# Substitutions in a minibinder against a Hymenobacter cupin protein

A leucine projecting from a helix near the target's C terminus gave this site a hydrophobic landmark, flanked by polar and positively charged side chains. The target was a cupin domain-containing protein from Hymenobacter, and the starting design was a 72-residue minibinder that faced it with a β-sheet.

Target sequence: MRNRHFLPALVLQVFATGAALPSRGQTPAPSSTSSVPGPIFAKGQPAPTANFTGQAWVQGLVDKEDKYSCGAGSVQFAPGARSHWHRHPAGQILLIVEGTAYYQEKGQARRVLYKGDVIKAPAGVEHWHGAAPTTTMTHVAINPDITAVPVVWGRAVTQAEYLGKP

Starting binder sequence: MSDREEFVYEVELGGKIFYFVFIKNKDKYYLAVYIEDAETEEELASAVYKISEKLFYFLRELLEKLGFEKIN

Computed backbone of the complex, before any changes:
């Protein structure tokens, strides 16, 4: 009952200071048949684990067969999840649709962004993006040139970098 | 969105790195805890909890008095 989880159990008990908890077991999370509106886009397919830390999903929105000069997809991040460092040879536009986003360009401080914010990742500049620890995050990604290599992947983002350590 | 604050404290102890992440967003307060192996950087444990306002400020003040390194 108290294996390797004494730290989470202590923090959980603090959270539940104003509520009764079963004395024997973990308090089950409230069942969430939420009336909150669901995500704007389908969740899509799991993102490749080689290029993401934590869980993320990608839903294609505009692909090559649609005969537009750009591509577009929706990406949802679980809390704490993020891409690896990467660059887009033709640049990329990110529209934050839900949640709180972390974004960092190489050599710059980590930024915090919210629903309605727009990121214009410059061509060839290494960056990463993901969800804050406390929320999911969904963004639409627009790749301006469907004929270009869409992305060049780098290394994982360390926990220190994710948390904004200079 | 201007009412979000974030404070991160780091300590290395017993071959592990502990991160204590305090997030205030409007009237909601959170503590995220991350533990990783200091040598391999492997995540060993993590949790995110909603906490009271009182506990949020008390724990931050305690960690600062104990000399934990603030990293953001």
């Amino acid at each position: 009952m108290r294996n390797r989880h004494f730290l989470p159990a202590l923090v959980l008990q603090v959270f539940a200071t104003g509520a009764a908890l079963p004395s024997r077991g973990q308090t089950p999370a409230p069942s969430s048949t939420s009336s909150v509106p669901g995500p704007i886009f389908a969740k899509g397919q799991p993102a490749p684990t080689a290029n993401f830390t934590g869980q993320a999903w990608v839903q294609g929105l505009v692909d090559k067969e649609d005969k537009y000069s750009c591509g577009a997809g929706s990406v949802q991040f679980a809390p704490g999840a993020r891409s690896h460092w990467h660059r887009h040879p033709a640049g990329q536009i990110l529209l934050i649709v839900e949640g709180t986003a972390y974004y960092q360009e190489k050599g710059q401080a980590r930024r915090v962004l919210y629903k309605g914010d727009v990121i214009k990742a410059p061509a060839g500049v290494e960056h990463w993006h993901g969800a804050a620890p406390t929320t999911t995050m969904t963004h639409v990604a627009i790749n301006p040139d469907i004929t270009a290599v869409p992305v060049v992947w780098g290394r994982a983002v360390t926990q220190a970098e994710y948390l904004g350590k200079p | 969105m201007s009412d979000r604050e974030e404070f991160v404290y780091e300590v290395e102890l017993g071959g592990k790195i502990f991160y204590f992440v305090f997030i205030k967003n409007k009237d909601k307060y959170y503590l995220a805890v991350y533990i990783e192996d200091a040598e391999t950087e492997e995540e060993l444990a993590s949790a995110v909890y909603k906490i009271s306002e009182k506990l949020f400020y008390f724990l931050r003040e305690l960690l600062e008095k104990l000399g934990f390194e603030k990293i953001n």

Every structure and every gain, loss or lack of change described here was computed rather than measured. Each round altered the parent, meaning the best design up to that point, and was compared with it. Residues belong to the binder unless identified as the target's.

## Round 1: F20Y

Carrying F20Y, the binder was predicted to bind the target much as before, and the parent was kept. F20, on strand 2, had no consistent partner. The tyrosine lay against target L12 in a shifted pose, without evident benefit.

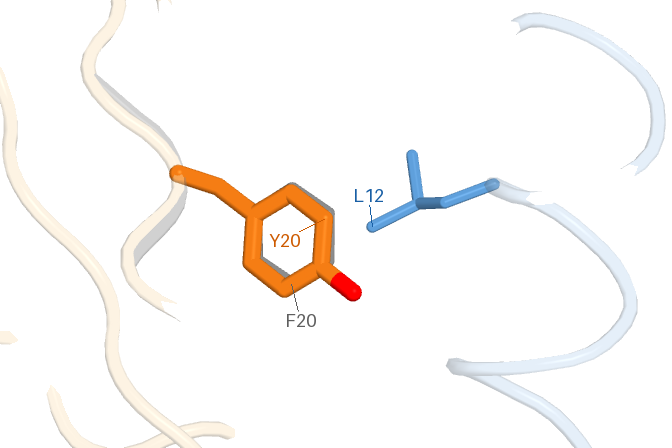
F20Y near target L12, with the old binder superposed on the new pose, the old side chain in gray, the new one in orange and the target residue in blue. These views use one predicted model apiece and draw its polar contacts as dashes; the text follows the consensus of the predictions, so the two can differ.

## Round 2: V8P+E10L+Y30E

The predicted effect of V8P+E10L+Y30E on binding was strongly detrimental. No reliable pose emerged. In the parent, V8 rested on target L163, E10 formed a salt bridge with target K165, and Y30 met target T134. Proline disrupts strand hydrogen bonding and leucine cannot pair with a charge, so several causes were plausible.

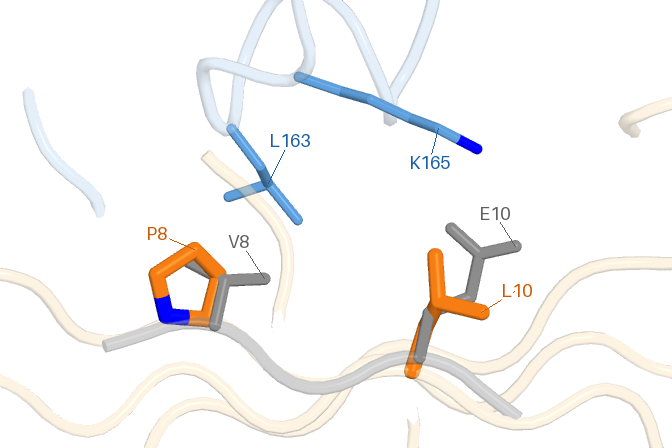
V8P+E10L placed on the parent's pose, beside target L163 and K165.

## Round 3: V8I+I23V+A47Y

There was reason to expect that V8I+I23V+A47Y made binding much weaker. The variant could not be placed with confidence. V8 and I23, which had touched target L163 and the target's P133–T134 loop respectively, changed conservatively. A47, on strand 4, had no steady contact; a bulky tyrosine there may have caused crowding, but it was not tested alone.

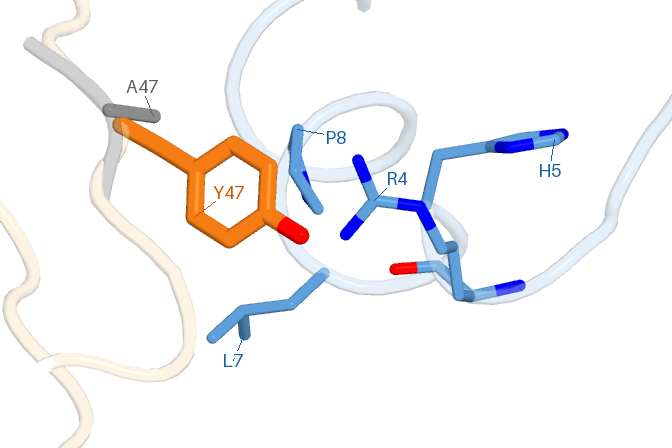
A47Y placed on the parent's pose, near target R4, H5, L7 and P8.

## Round 4: M1I+V21K

Once M1I+V21K was introduced, the design became a far weaker predicted binder, with no dependable pose. M1 had made no lasting contact, whereas V21, on strand 2, had sat against target L163. Lysine probably brought an unwelcome positive charge close to that leucine and to target R110.

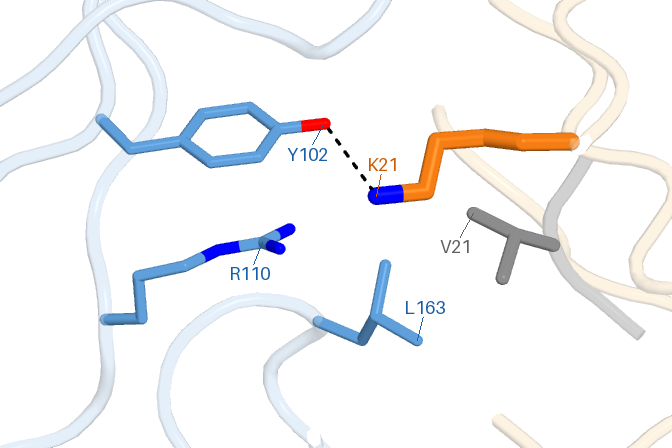
V21K with target Y102, R110 and L163.

## Round 5: S46K

With S46K, the binder was predicted to bind the target less readily. S46, on strand 4, had no regular contact with the target, and the variant's pose was uncertain. The contacts did not explain the loss.

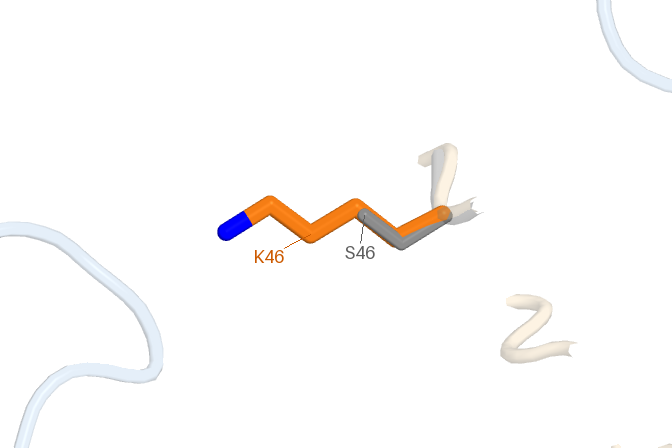
S46K placed on the parent's pose, with no target residue near enough to draw.

## Round 6: R4E+K50M+I51P

The computed effect of R4E+K50M+I51P on binding was about neutral, and the starting design remained the parent. R4, on strand 1, had lain across target T100, V112 and Y114 and hydrogen-bonded to target Y102, but sat near the like charge of target R110. Glutamate retained only target Y114, while E6 settled against target Y102 in a shifted pose. Relief of repulsion may have offset the lost packing. Positions 50 and 51 stayed out of contact.

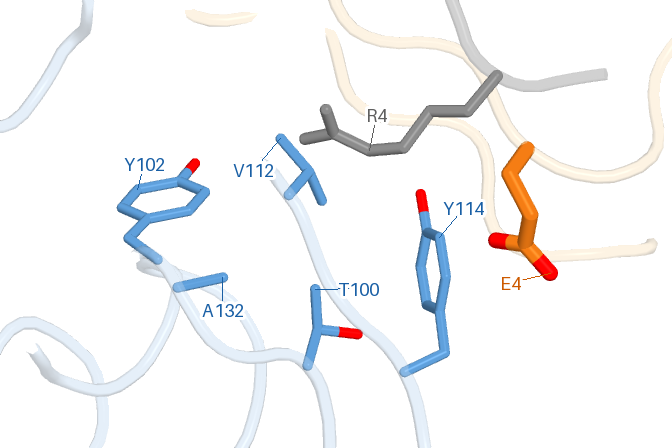
R4E with target T100, Y102, V112, Y114 and A132.

## Round 7: E6Y+Y19Q+Y49T

E6Y+Y19Q+Y49T was expected to make binding much weaker, and it left no trustworthy pose. E6 had paired with target R110 and hydrogen-bonded to target Y102, Y19 had covered target Q159 and L163, and Y49 had lacked a steady partner. Losing the carboxylate, the ring at position 19, or both could account for the decline.

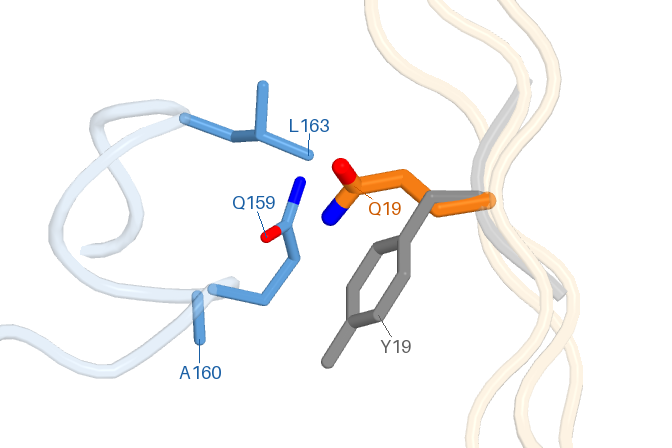
Y19Q placed on the parent's pose, beside target Q159, A160 and L163.

## Round 8: R4Y+N25D+N72L

Once R4Y+N25D+N72L was introduced, the design became a tighter binder by prediction and was adopted as the parent. The pose shifted. Y4 preserved the arginine's packing and hydrogen bond, added packing against target Y102, and carried no charge to repel target R110. D25, previously a non-contacting asparagine, grazed target T100. L72 rested on target G164, which N72 had only brushed. The tyrosine offered the clearest chemical rationale, although the three contributions were not separated.

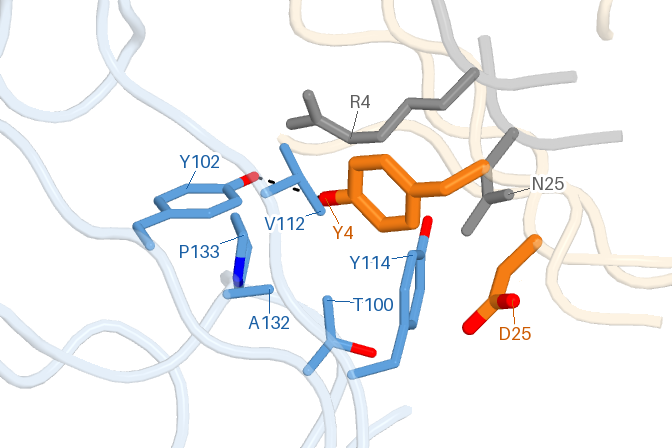
R4Y+N25D with target T100, Y102, V112, Y114, A132 and P133.

## Round 9: E10S+L72K

Bearing E10S+L72K, the binder was predicted to engage the target less readily. Serine at position 10 gave up the salt bridge to target K165. K72 still reached target G164 but lay near the like charge of target R110. Both substitutions plausibly worsened the match to these basic residues.

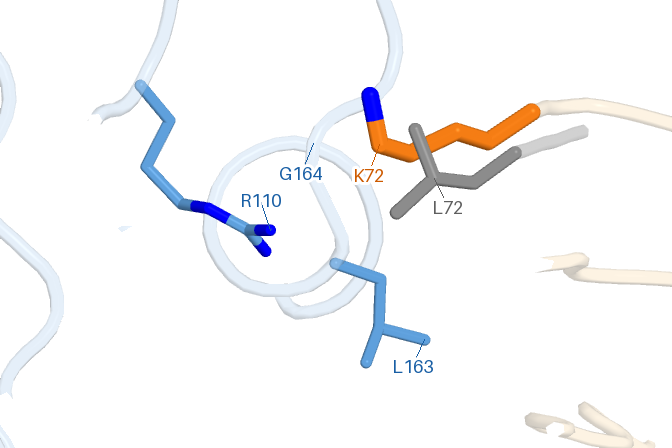
L72K with target R110, L163 and G164.

## Round 10: A45I+Y49K+L66M

The modelled effect of A45I+Y49K+L66M on binding was detrimental. In this parent, Y49 had hydrogen-bonded to the backbone of target G18 and A19; lysine instead leaned on target F15. M66 met target P8, which L66 had only skimmed, and position 45 remained unengaged. As the pose moved, Y4, V8 and Y19 lost their packing with target Y102, L163 and Q159, respectively, suggesting that peripheral changes had disturbed the main interface.

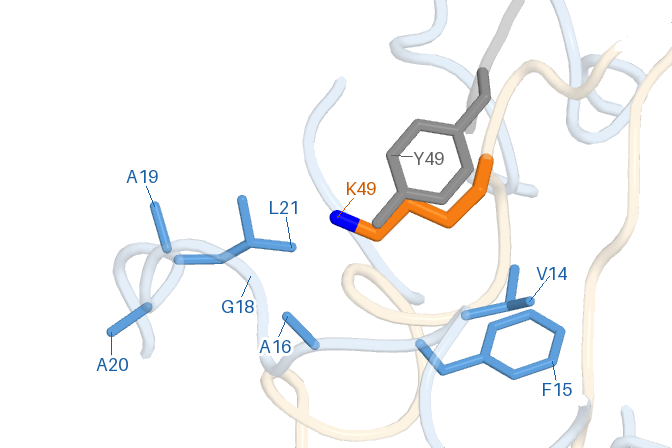
Y49K with target V14, F15, A16, G18, A19, A20 and L21.

## Round 11: F20Y+L66K

There was reason to expect that F20Y+L66K made binding stronger, and the pair was carried forward. F20 had by now come to touch target F15; in a shifted pose, tyrosine reached target V11 as well. On the binder's helix, K66 lay against target L7, replacing the leucine's glancing contacts. Meanwhile L13 left target L12, and Y49 lost its bond to target G18. F20Y alone had been neutral in round 1, so the gain may have depended on L66K or on the changed parent.

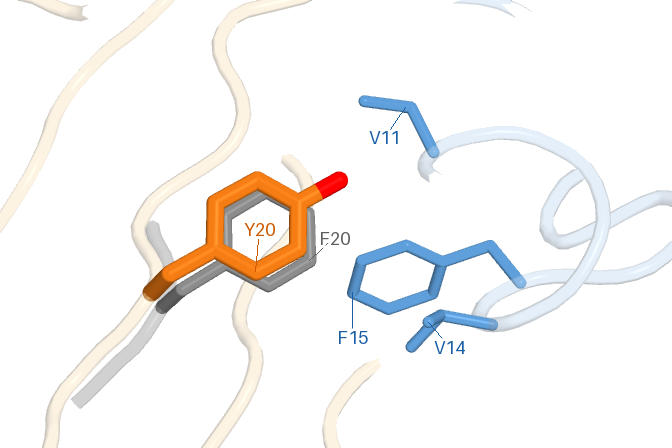
F20Y with target V11, V14 and F15.

## Round 12: Y30E+L63A

With Y30E+L63A in place, the design became a weaker predicted binder. E30, on strand 3, still met target T134, and A63 just reached target L12, where the leucine had made no steady contact. The pose shifted: M1 gained target Y114, but K66 left target L7, and Y4 lost both its packing and its hydrogen bond with target Y102. The cost may therefore have been largely indirect.

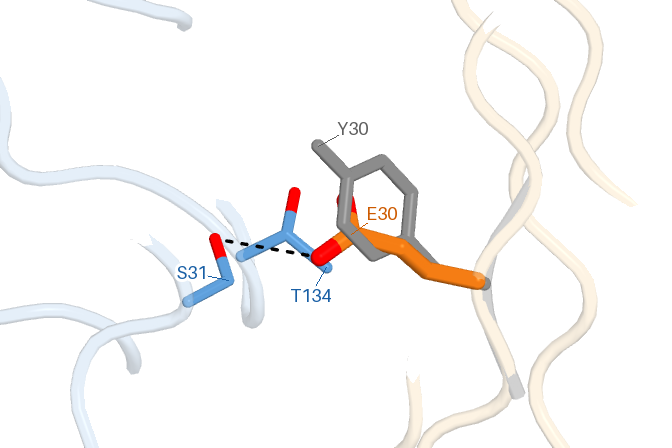
Y30E near target S31 and T134, with the old binder superposed on the new pose.

## Round 13: E6Q

Carrying E6Q, the binder was modelled as binding the target less readily. Glutamine kept the hydrogen bond to target Y102 and added one to the backbone of target L163, but the salt bridge with target R110 became an ordinary hydrogen bond. F68 also gained target P8 as the pose moved. Because glutamine and glutamate are nearly the same size, this single substitution suggested that the negative charge mattered more than the added contacts.

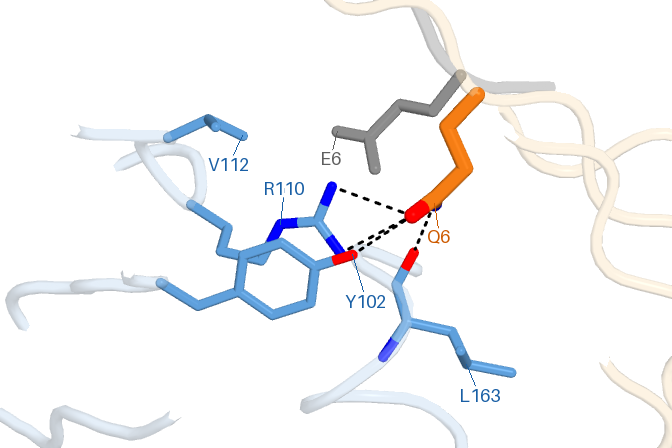
E6Q with target Y102, R110, V112 and L163.

## Round 14: Y4Q+I71V

The predicted effect of Y4Q+I71V on binding was unfavorable. Q4 still hydrogen-bonded to target Y102 and held target Y114 through packing and a backbone hydrogen bond, but lost the ring's packing against target T100, Y102 and V112. In the shifted pose, E6 leaned on target Y102, while V71 maintained the isoleucine's contact with target K165. The missing aromatic surface was the likelier cause.

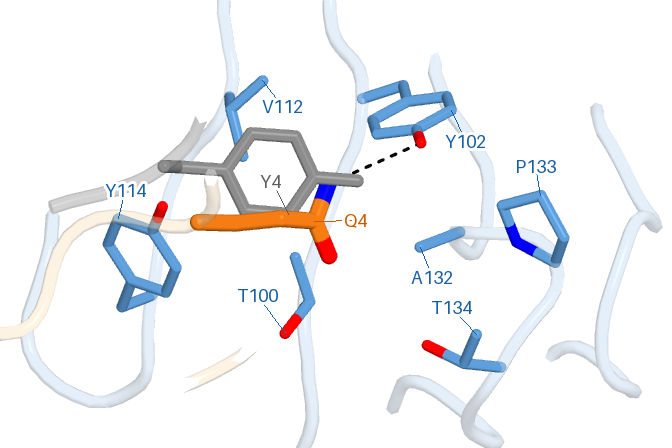
Y4Q with target T100, Y102, V112, Y114 and A132–T134.

## Round 15: Y19H+Y34S+L62E

Y19H+Y34S+L62E was expected to make binding far weaker. Both tyrosines had covered target Q159 and L163. H19 retained only the leucine, S34 offered only a hydrogen bond to the glutamine, and E62 lost the contact L62 had made with target L10. The pose moved, exchanging several contacts elsewhere. Thinner coverage of the target helix probably contributed, although L62E could have shared the blame.

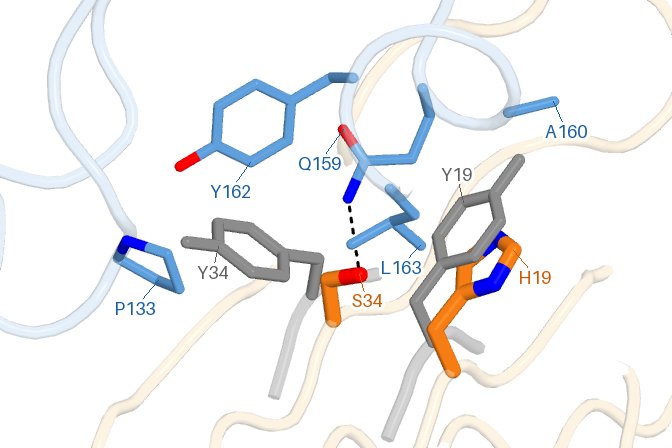
Y19H+Y34S with target P133, Q159, A160, Y162 and L163.

## Round 16: V21Q

Once V21Q was introduced, the design became a tighter predicted binder and replaced the parent. Glutamine preserved the valine's packing on target L163 and extended to hydrogen-bond with target Y102, which E6 released. A32 gained target P133, while I23 lost target T134. A neutral amide apparently suited this boundary between nonpolar and polar surface, without the charge that lysine had brought in round 4.

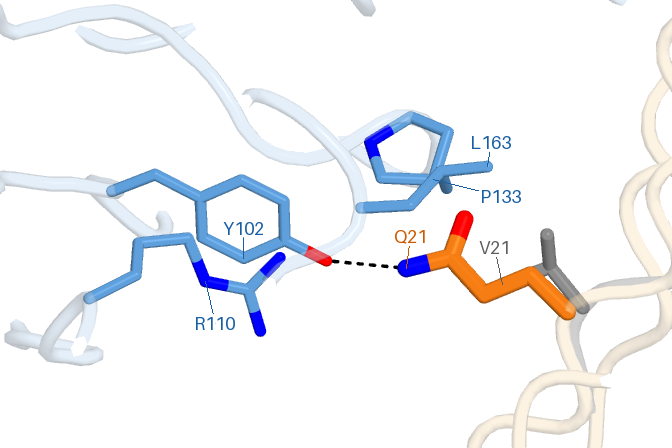
V21Q with target Y102, R110, P133 and L163.

## Round 17: Y4K+E36R

With Y4K+E36R, the binder was predicted to bind the target far less readily. The pose shifted, and K4 kept none of the tyrosine's contacts. R36, on strand 3, packed against and hydrogen-bonded to target Q159, which E36 had scarcely reached, but it approached the like charge of target R82. Lost packing and new repulsion were both plausible causes.

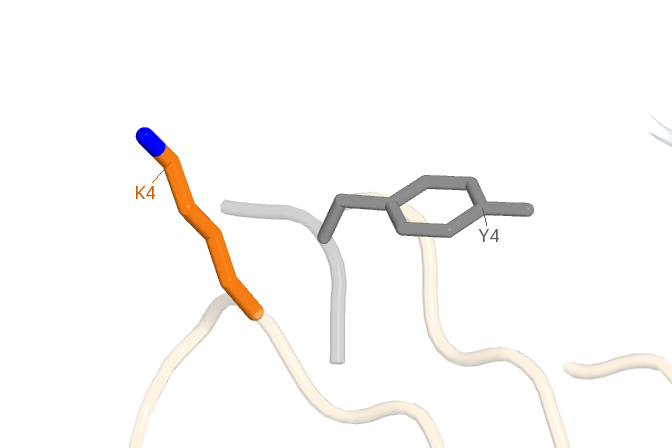
Y4K, with the old binder superposed on the new pose and no target residue near enough to draw.

## The final design: R4Y+F20Y+V21Q+N25D+L66K+N72L

The best design was that of round 16, which also carried the substitutions from rounds 8 and 11. It was predicted to bind far better than the starting design, through a confidently modelled interface.

Final binder sequence: MSDYEEFVYEVELGGKIFYYQFIKDKDKYYLAVYIEDAETEEELASAVYKISEKLFYFLRELLEKKGFEKIL

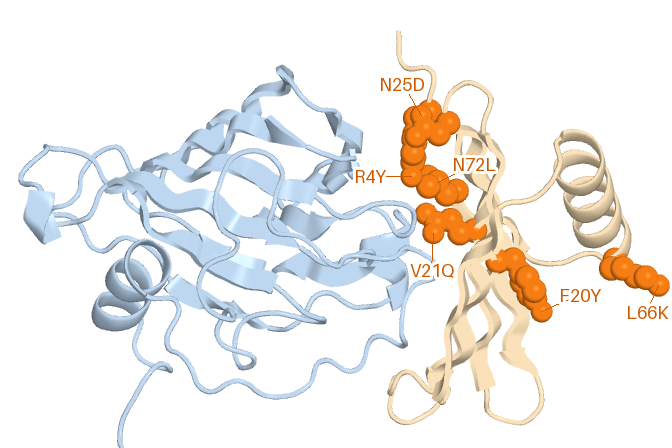
The final complex, with the target in pale blue, the binder in pale orange and side chains that differ from the start as orange spheres.

## What this target wants from a binder

The predictions favored a sheet that combined aromatic packing with well-placed acids. Tyrosine at position 4 covered target T100, Y102, V112 and Y114, and D25 also engaged target Y114 in the final model. Glutamates at positions 6 and 10 paired with target R110 and K165, with direct evidence for the charge only at position 6. V8, Y19 and Y34 enclosed target L163, and glutamine at position 21 bridged that leucine and target Y102. I23, A32, V48 and Y30 lined the target's P133–T134 loop, while the aliphatic I71 and L72 met target K165 and G164. Contacts with the target's N-terminal segment varied between poses and were absent from the final site, making them a poor foundation.

The predictions disfavored variants that neutralized the paired acids, added positive charge near target R110 or R82, shrank the interface tyrosines, or placed proline in strand 1. Most of those substitutions came in groups, so the firmest lessons were to keep glutamate at position 6 and to prefer glutamine over valine at position 21.